# Fitting an antibody to the side of a helical bundle

A surface that mixes charged and oily side chains poses a chemical problem: a binder must cover the nonpolar parts without stranding polar groups away from water. The target here, a four helix bundle protein from Flavobacteriales, presents such a mixture across its helices and an adjoining loop. All structures and binding outcomes below are computational estimates, and none has been measured.

Target sequence: MEVNEPNFDKIYNLEDRLVRFAGECIFFVRKLDKTFELDYYKNQLIRSSGSVALNYGEAQGSITDKDFIFKVSLAVKELKESRNSLKVIDYINEGNLEERKWLLTEVEELIAIASKMINNKK

Starting antibody Fv: VH: EVQLVQSGAEVKKPGSSVKVSCKASGGSINNLLISWVRQAPGQGLEWMGVIYPSVDYTNYAQKFQGRVTITADESTSTAYMELSSLRSEDTAVYYCARTVPPAKTLVSWGQGTLVTVSS VL: NFMLTQPHSVSESPGKTVTISCTRSSGSIGINRVQWYQQRPGSAPTTVIYEDSKRPSGVPDRFSGSIDSSSNSASLTISGLKTEDEADYYCQSLGDDVATVVFGGGTKLTVL

In silico complex, binder last:
């Protein structure tokens, strides 16, 4: 494991970061208690975080700026939904704290990057 | 691993612009985030902005918004920082650094480029 | 954005332990991970601590980082001080907008 000995060559292209974000969401929710209220947010988080990587992947094939903007906007919507689900789970103090901090920090930056890409094309 | 080598020192007049280069070796610049940080003589570190070349994403500190432009050229594996409308208080050493998300750890710092602004 | 406040200078004898603080002015220190950099005169900074408490490869284990929520601060602790530890030290975190970076004002460590 790479605790206290970092490998700074880890994944940094945006598509791979989005895939990693979705995967880390899966690992995080697998560790949550099985309760009625948590099951709702687990399912929402898995759906929304997975949809981000798919929408961004489709945007990379766009021929026009308008199509690119539309598809990246869908990814931003899903990122914001993921952030909201994480915020609810965080508010009720569920799940591993270090994992929640990582996910919340990453999702904020991913939203900022994707939103800027849209604005740069307008 | 990844090494960043910057262009040489420059002397500029007030009102002009400067463009500092930061060449990456040991890896493609497209898979990196590159930050620019400056340090005036005897002063602390000041973050200016970041570029994510693969997605043409830039973000600038509010203090430099409108005066700084950060770009990258994938074919030469080089990032650039251009600062316009120079003033004497822009005299500083300018660093590029590889930025590691999500915490934005700054690693593999370039050697620094002294920019002196004087009449 | 908030400020990260460090003491202007600290000093201690070789072999002893020093702690450099980094206090966040608004919002919780625990929201964003904290990095620490060492800068010797005439040189570029190097990372000594990242993500609150992790050490890059090659940094001795006498360097440690910690977070104190009650004082809203981060700390860099250097034990077994050596004369080569004499440098400026900066803390750093993400800004309120996680797309930005905030540095502390820096601390000059003198080893007497």
């Amino acid at each position: 494991m790479e605790v206290n000995e970092p490998n700074f060559d880890k994944i940094y292209n945006l598509e791979d970061r989005l895939v990693r974000f979705a995967g880390e969401c899966i690992f995080f929710v697998r560790k949550l208690d099985k309760t009625f209220e948590l099951d709702y947010y687990k399912n929402q988080l898995i759906r929304s975080s997975g949809s981000v990587a798919l929408n961004y992947g489709e945007a990379q094939g766009s021929i026009t700026d308008k199509d690119f903007i539309f598809k990246v906007s869908l990814a931003v919507k899903e990122l914001k939904e993921s952030r909201n689900s994480l915020k609810v789970i965080d508010y009720i103090n569920e799940g591993n704290l270090e994992e929640r901090k990582w996910l919340l920090t990453e999702v904020e930056e991913l939203i900022a990057i994707a939103s800027k890409m849209i604005n740069n094309k307008k | 691993e990844v090494q960043l080598v910057q262009s040489g020192a420059e002397v500029k007049k007030p009102g002009s612009s400067v463009k500092v280069s930061c060449k990456a070796s040991g890896g493609s610049i497209n898979n990196l985030l590159i930050s620019w940080v400056r340090q005036a003589p005897g002063q602390g570190l000041e973050w200016m902005g970041v570029i994510y070349p693969s997605v043409d994403y830039t973000n600038y500190a509010q203090k430099f918004q409108g005066r700084v432009t950060i770009t990258a050229d994938e074919s030469t594996s080089t990032a650039y920082m251009e600062l316009s409308s120079l003033r004497s208080e822009d005299t500083a050493v300018y660093y590029c650094a590889r930025t590691v998300p999500p915490a934005k750890t700054l690693v593999s710092w370039g050697q620094g480029t002294l920019v002196t602004v004087s009449s | 954005n908030f400020m990260l406040t460090q003491p202007h200078s600290v000093s201690e004898s070789p072999g002893k332990t020093v702690t450099i603080s980094c206090t966040r002015s608004s919002g919780s220190i625990g929201i964003n991970r904290v990095q620490w950099y060492q800068q010797r005169p005439g040189s570029a900074p190097t990372t000594v601590i990242y993500e609150d408490s992790k050490r890059p490869s090659g940094v001795p284990d006498r360097f440690s980082g910690s977070i104190d929520s009650s004082s809203n601060s981060a700390s860099l602790t250097i034990s077994g001080l050596k004369t080569e530890d004499e440098a400026d030290y900066y803390c750093q975190s993400l800004g309120d907008d996680v797309a930005t970076v905030v540095f502390g004002g820096g601390t000059k460590l003198t080893v007497l």

Binder residues are marked HC (heavy chain) or LC (light chain) and numbered sequentially along each chain. Each step makes a mutation in the template, the best design so far, and is compared with it.

## The light chain edge and heavy chain CDR-H1

Step 1. What does LC V98H, in CDR-L3, do to binding?

Result: The variant is predicted to bind more weakly. LC Val98 rests against target Glu108, whereas the histidine variant cannot be placed reliably. A larger, more polar ring may fit poorly here, and valine stays.

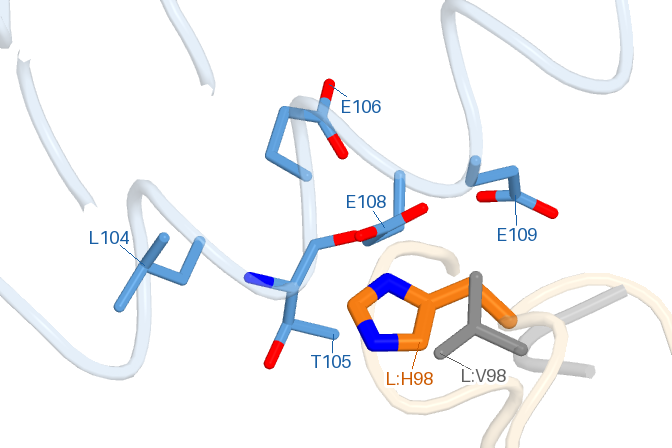
LC V98H is overlaid on the template's pose near target Thr105, Glu108 and Glu109, with the old side chain gray, the new one orange and target residues blue. Throughout, dashed lines are the polar contacts of just the one model drawn; a bond that most other predictions lack is treated as absent in the text.

Step 2. How does LC G30E, in CDR-L1, fare?

Result: Predicted binding is about the same. The backbone of LC Gly30 hydrogen bonds to target Lys101, while glutamate only grazes that lysine. The opposite charges form no salt bridge, and the template keeps glycine.

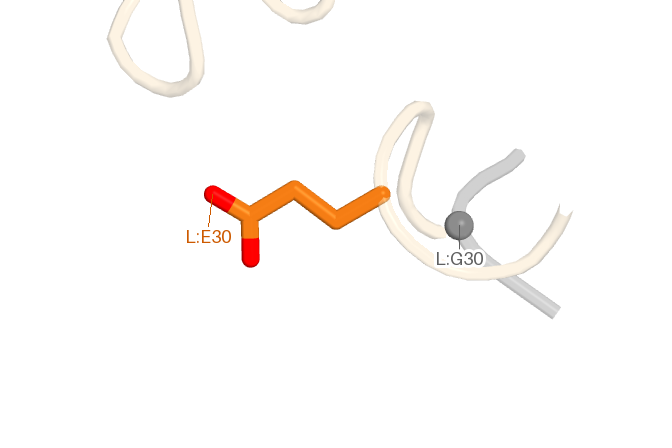
LC G30E is shown with no target residue near enough to draw.

Step 3. What follows from HC L33D, in CDR-H1?

Result: This design is predicted to bind more weakly and is set aside. HC Leu33 lightly touches target Tyr12, Arg17 and Glu109; with aspartate, the pose is uncertain. Such faint contacts explain little, though a partly buried charge near target Glu109 could be costly.

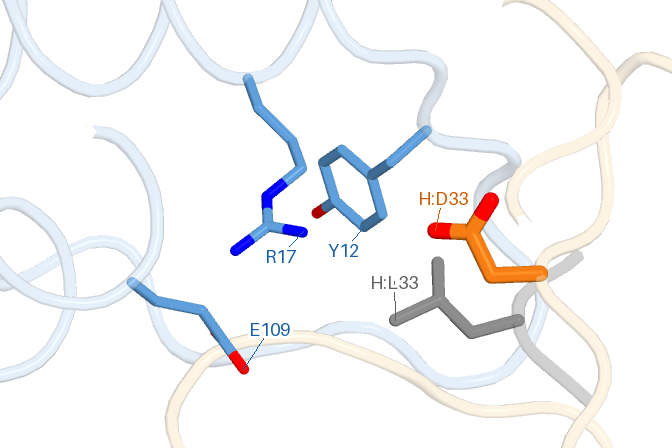
HC L33D appears beside target Tyr12, Arg17 and Glu109.

Step 4. Does the framework mutation LC Y50I matter?

Result: With isoleucine, the antibody is predicted to bind more weakly. LC Tyr50 lies against Pro6 and Phe8 in the target's loop, and no dependable pose emerges without it. Its flat ring, which is retained, probably meets those rings better than a branched side chain can.

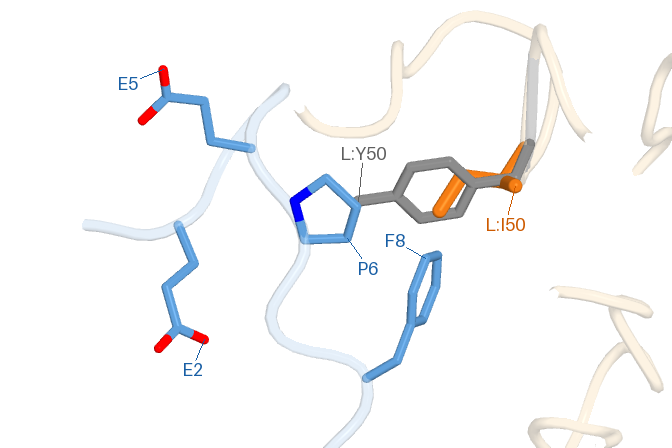
LC Y50I is overlaid on the template's pose near target Glu5, Pro6 and Phe8.

## The CDR3 loops against the helices

Step 5. What happens with HC P101G, in CDR-H3?

Result: The glycine variant is predicted to bind more weakly, so proline stays. HC Pro101 nestles against target Tyr12 and Arg17, but the variant's placement is unclear. Glycine removes nonpolar surface and frees the backbone, and either could account for the loss.

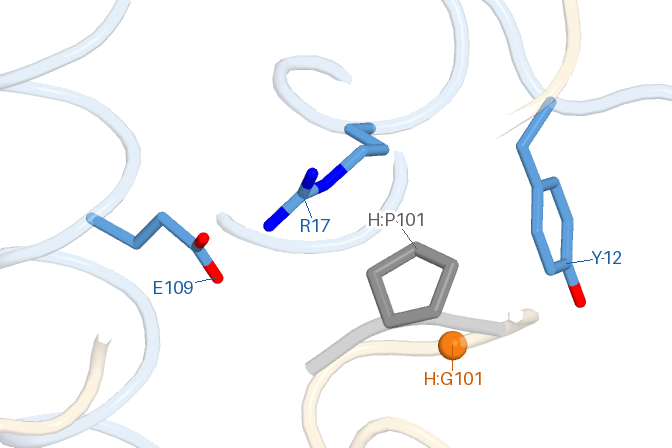
HC P101G is shown with target Tyr12, Arg17 and Glu109.

Step 6. How does HC K104R, in the same loop, compare?

Result: It is predicted to bind more weakly, and lysine remains. HC Lys104 forms a salt bridge with target Glu109, while arginine yields no trustworthy pose. Both are positive, which suggests that the shape or reach of the charged group matters too.

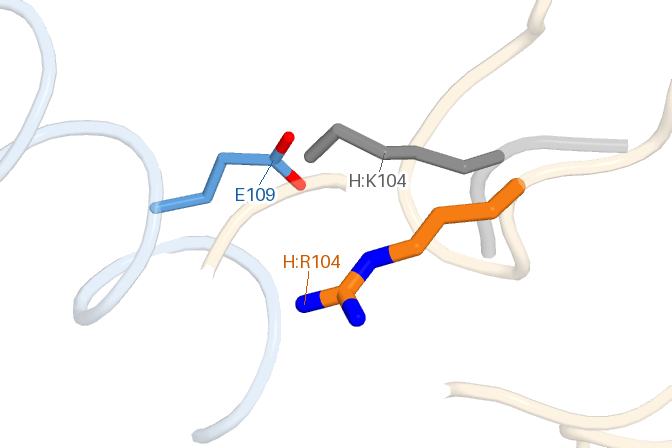
HC K104R appears next to target Glu109.

Step 7. What is the effect of LC A99T, in CDR-L3?

Result: The design is predicted to bind far more tightly and becomes the template. LC Ala99 has no consistent target contact, and threonine just brushes target Ala112. That touch does not explain so large a gain; the branched side chain may help set the loop's shape.

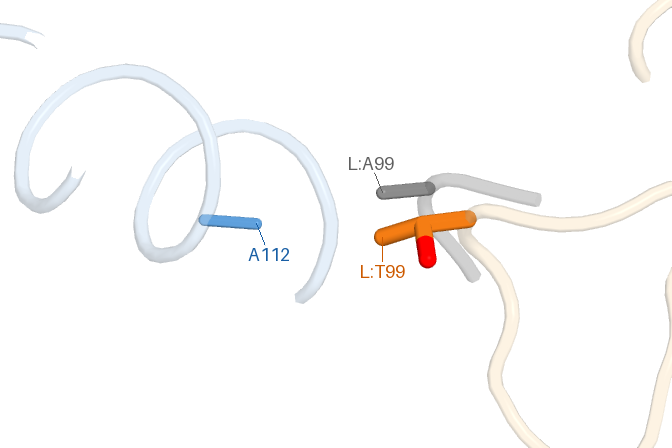
LC A99T is drawn with target Ala112.

Step 8. Where does HC P102I, in CDR-H3, leave the design?

Result: It is predicted to bind far more weakly, and the mutation is dropped. HC Pro102 fits against target Trp102, Thr105 and Glu106, whereas the isoleucine variant has no well-defined pose. Proline plausibly supplies both a fixed turn and a compact surface for the tryptophan.

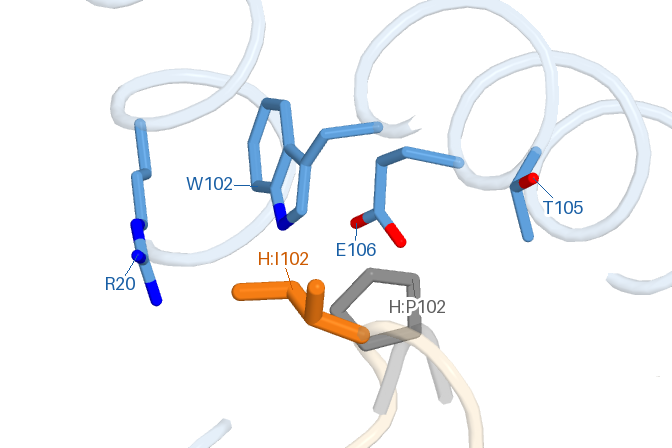
HC P102I is shown among target Arg20, Trp102, Thr105 and Glu106.

Step 9. What comes of LC L94D, in CDR-L3?

Result: The aspartate variant is predicted to bind more weakly, so leucine is kept. Either residue only skims target Thr105. Elsewhere, however, HC Pro102 loses its packing against that threonine, and LC Gly30 its hydrogen bond to target Lys101. The new charge may unsettle neighboring loops, even though LC Arg33 no longer sits near the like charge of target Lys101.

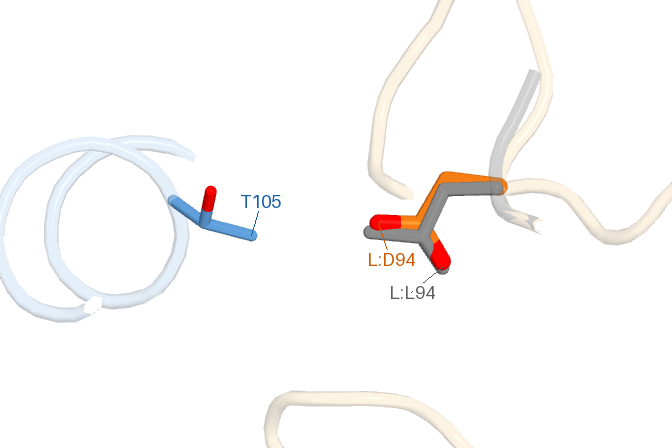
LC L94D appears beside target Thr105.

## CDR-H2 and the nonpolar patch

Step 10. How does the antibody respond to HC Y52F?

Result: It is predicted to bind more tightly, and the mutation joins the template. HC Tyr52 hydrogen bonds to the backbone of target Tyr12 and Leu14 and contacts target Ile113. Phenylalanine gives up those bonds and lies against target Asn13, Leu14 and Ile113. The hydroxyl's bonds may not repay the cost of taking it out of water.

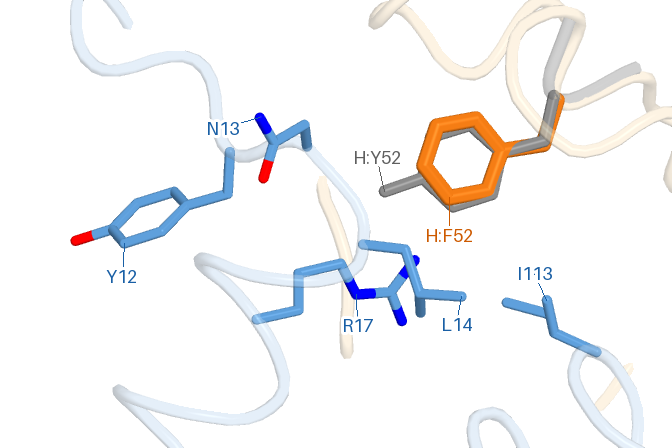
HC Y52F is shown with target Tyr12, Asn13, Leu14 and Ile113.

Step 11. Does HC V55A alter binding?

Result: Little changes in predicted binding, and valine stays. HC Val55 presses on target Leu14 and Met117, while alanine makes only glancing contact with these and target Ile113. New packing elsewhere may compensate: HC Phe52 meets target Arg17, and LC Val98 meets target Thr105.

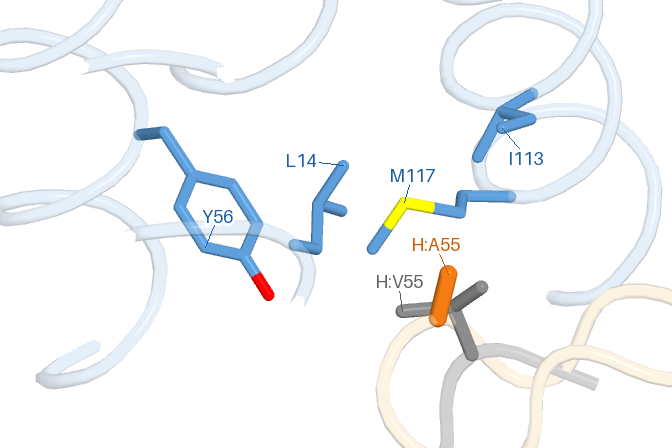
HC V55A appears near target Leu14, Tyr56, Ile113 and Met117.

Step 12. What does HC Y57M do?

Result: With methionine, the design is predicted to bind far more weakly. HC Tyr57 covers target Ala112, Ile113 and Lys116, and the variant cannot be positioned with confidence. A flexible chain seems a poor substitute for a broad ring on this helix face. The template keeps tyrosine.

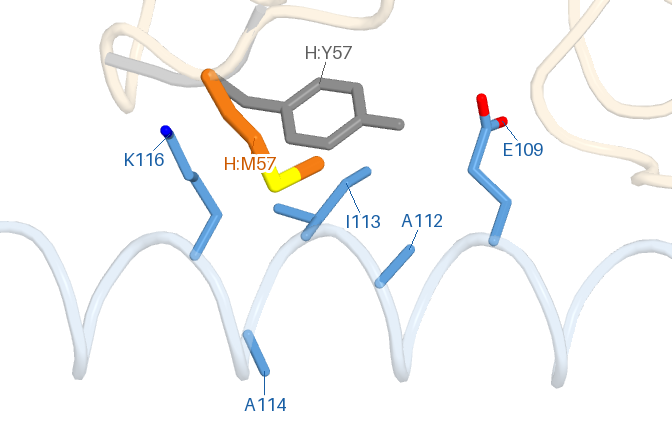
HC Y57M is overlaid on the template's pose near target Ala112, Ile113 and Lys116.

## Around the rim of the site

Step 13. How does LC S57I, in CDR-L2, turn out?

Result: The variant is predicted to bind about as tightly as the template and is not adopted. LC Ser57 touches target Pro6, and isoleucine also reaches target Glu5 and Asn7. Extra contact with this probably exposed loop appears to add little.

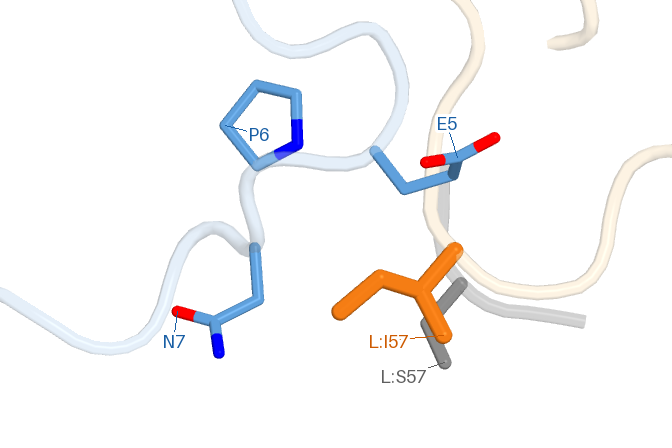
LC S57I is drawn with target Glu5, Pro6 and Asn7.

Step 14. What about LC S57G?

Result: Predicted binding again holds level, and serine remains. Glycine loses the contact with target Pro6 and scarcely reaches target Glu5. Since a larger and a smaller residue fare alike, this position likely contributes little.

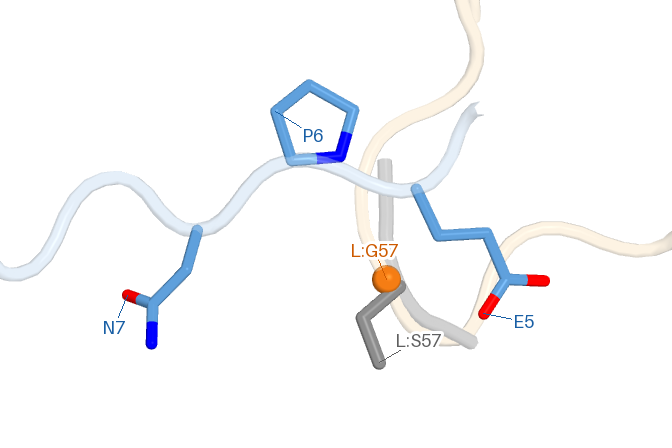
LC S57G appears alongside target Glu5, Pro6 and Asn7.

Step 15. What follows from LC R33F, in CDR-L1?

Result: This variant is predicted to bind more tightly and takes over as the template. LC Arg33 makes a salt bridge with target Glu98 and hydrogen bonds to its backbone, but also sits near the positive target Lys101. Phenylalanine instead rests against target Glu98, Lys101 and Trp102, plausibly replacing repulsion with nonpolar contact.

Nearby shifts may contribute. The backbone of LC Asn32 gains a hydrogen bond to target Lys101, and LC Lys54 a salt bridge with target Glu98. LC Glu51 replaces LC Asp52 as the like charge near that glutamate.

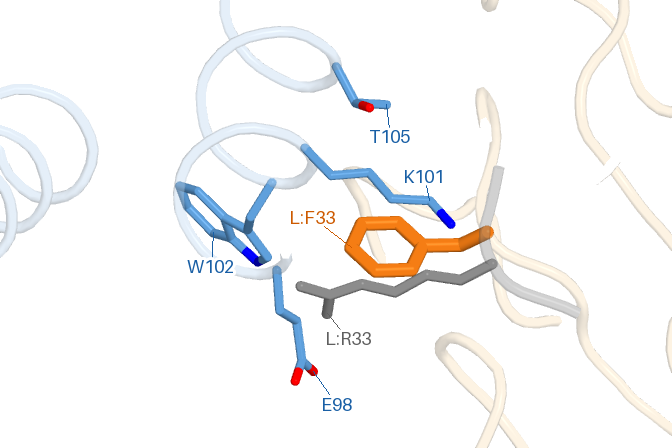
LC R33F is shown with target Glu98, Lys101, Trp102 and Thr105.

Step 16. What is the effect of LC K54E, in CDR-L2?

Result: Predicted binding is essentially unchanged, and lysine is retained. The salt bridge from LC Lys54 to target Glu98 disappears, and glutamate finds no lasting partner. LC Phe33 also loses its contact with target Glu98, while LC Asp52 replaces LC Glu51 near that acid. The bridge may be worth little because water competes for both charges.

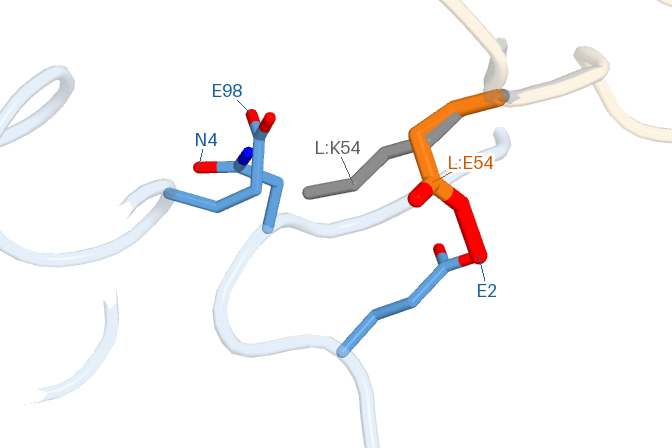
LC K54E appears near target Glu2, Asn4 and Glu98.

Step 17. How does HC V55T, in CDR-H2, fare?

Result: The threonine variant is predicted to bind more weakly and is not kept. It preserves valine's contacts with target Leu14 and Met117 and adds target Ile113, while HC Tyr57 gains target Ala112. However, backbone hydrogen bonds are lost from HC Asp56 to target Asn120 and from LC Asn32 to target Lys101. Since alanine is tolerated on an earlier template, the likely trouble is a hydroxyl in a nonpolar patch.

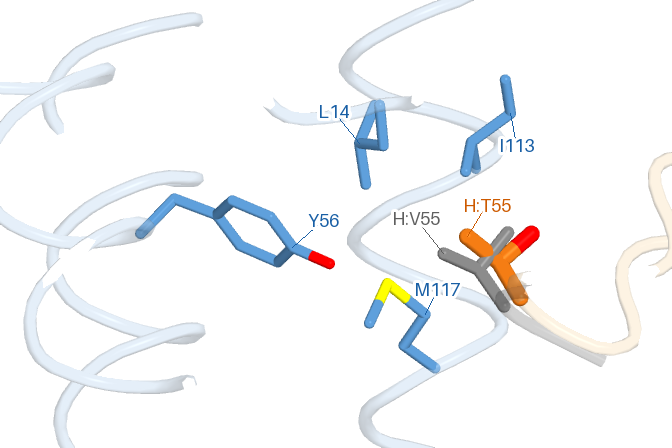
HC V55T is drawn with target Leu14, Tyr56, Ile113 and Met117.

## The whole interface

The best design carries HC Y52F and LC R33F/A99T. It is predicted to bind far more tightly than the start, with a confidently modelled interface.

Final sequence: VH: EVQLVQSGAEVKKPGSSVKVSCKASGGSINNLLISWVRQAPGQGLEWMGVIFPSVDYTNYAQKFQGRVTITADESTSTAYMELSSLRSEDTAVYYCARTVPPAKTLVSWGQGTLVTVSS VL: NFMLTQPHSVSESPGKTVTISCTRSSGSIGINFVQWYQQRPGSAPTTVIYEDSKRPSGVPDRFSGSIDSSSNSASLTISGLKTEDEADYYCQSLGDDVTTVVFGGGTKLTVL

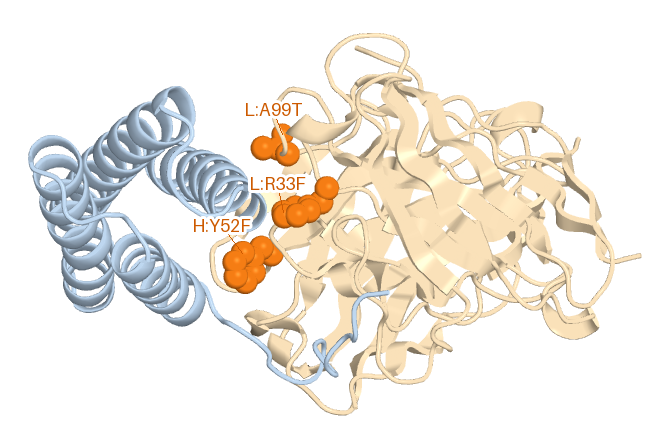
The final complex shows the target in pale blue, the binder in pale orange and the side chains that differ from the start as orange spheres.

The predictions favor aromatic rings spread across the site: HC Phe52 on target Leu14 and Ile113, HC Tyr57 on target Ile113 and Lys116, LC Tyr50 on target Phe8, and LC Phe33 on target Lys101 and Trp102. In CDR-H3, they favor the rigid HC Pro101 and HC Pro102, with HC Lys104 paired to target Glu109. Threonine is strongly preferred to alanine at LC position 99, though its contacts do not show why, and HC position 55 suits a small nonpolar residue. LC positions 30, 54 and 57 tolerate the replacements tried.

The predictions disfavor aspartate in place of HC Leu33 or LC Leu94, histidine for LC Val98, threonine for HC Val55 and arginine for HC Lys104. The largest predicted losses come from trading the rings of HC Pro102 and HC Tyr57 for open chains, so nonpolar character alone seems insufficient there without the matching shape.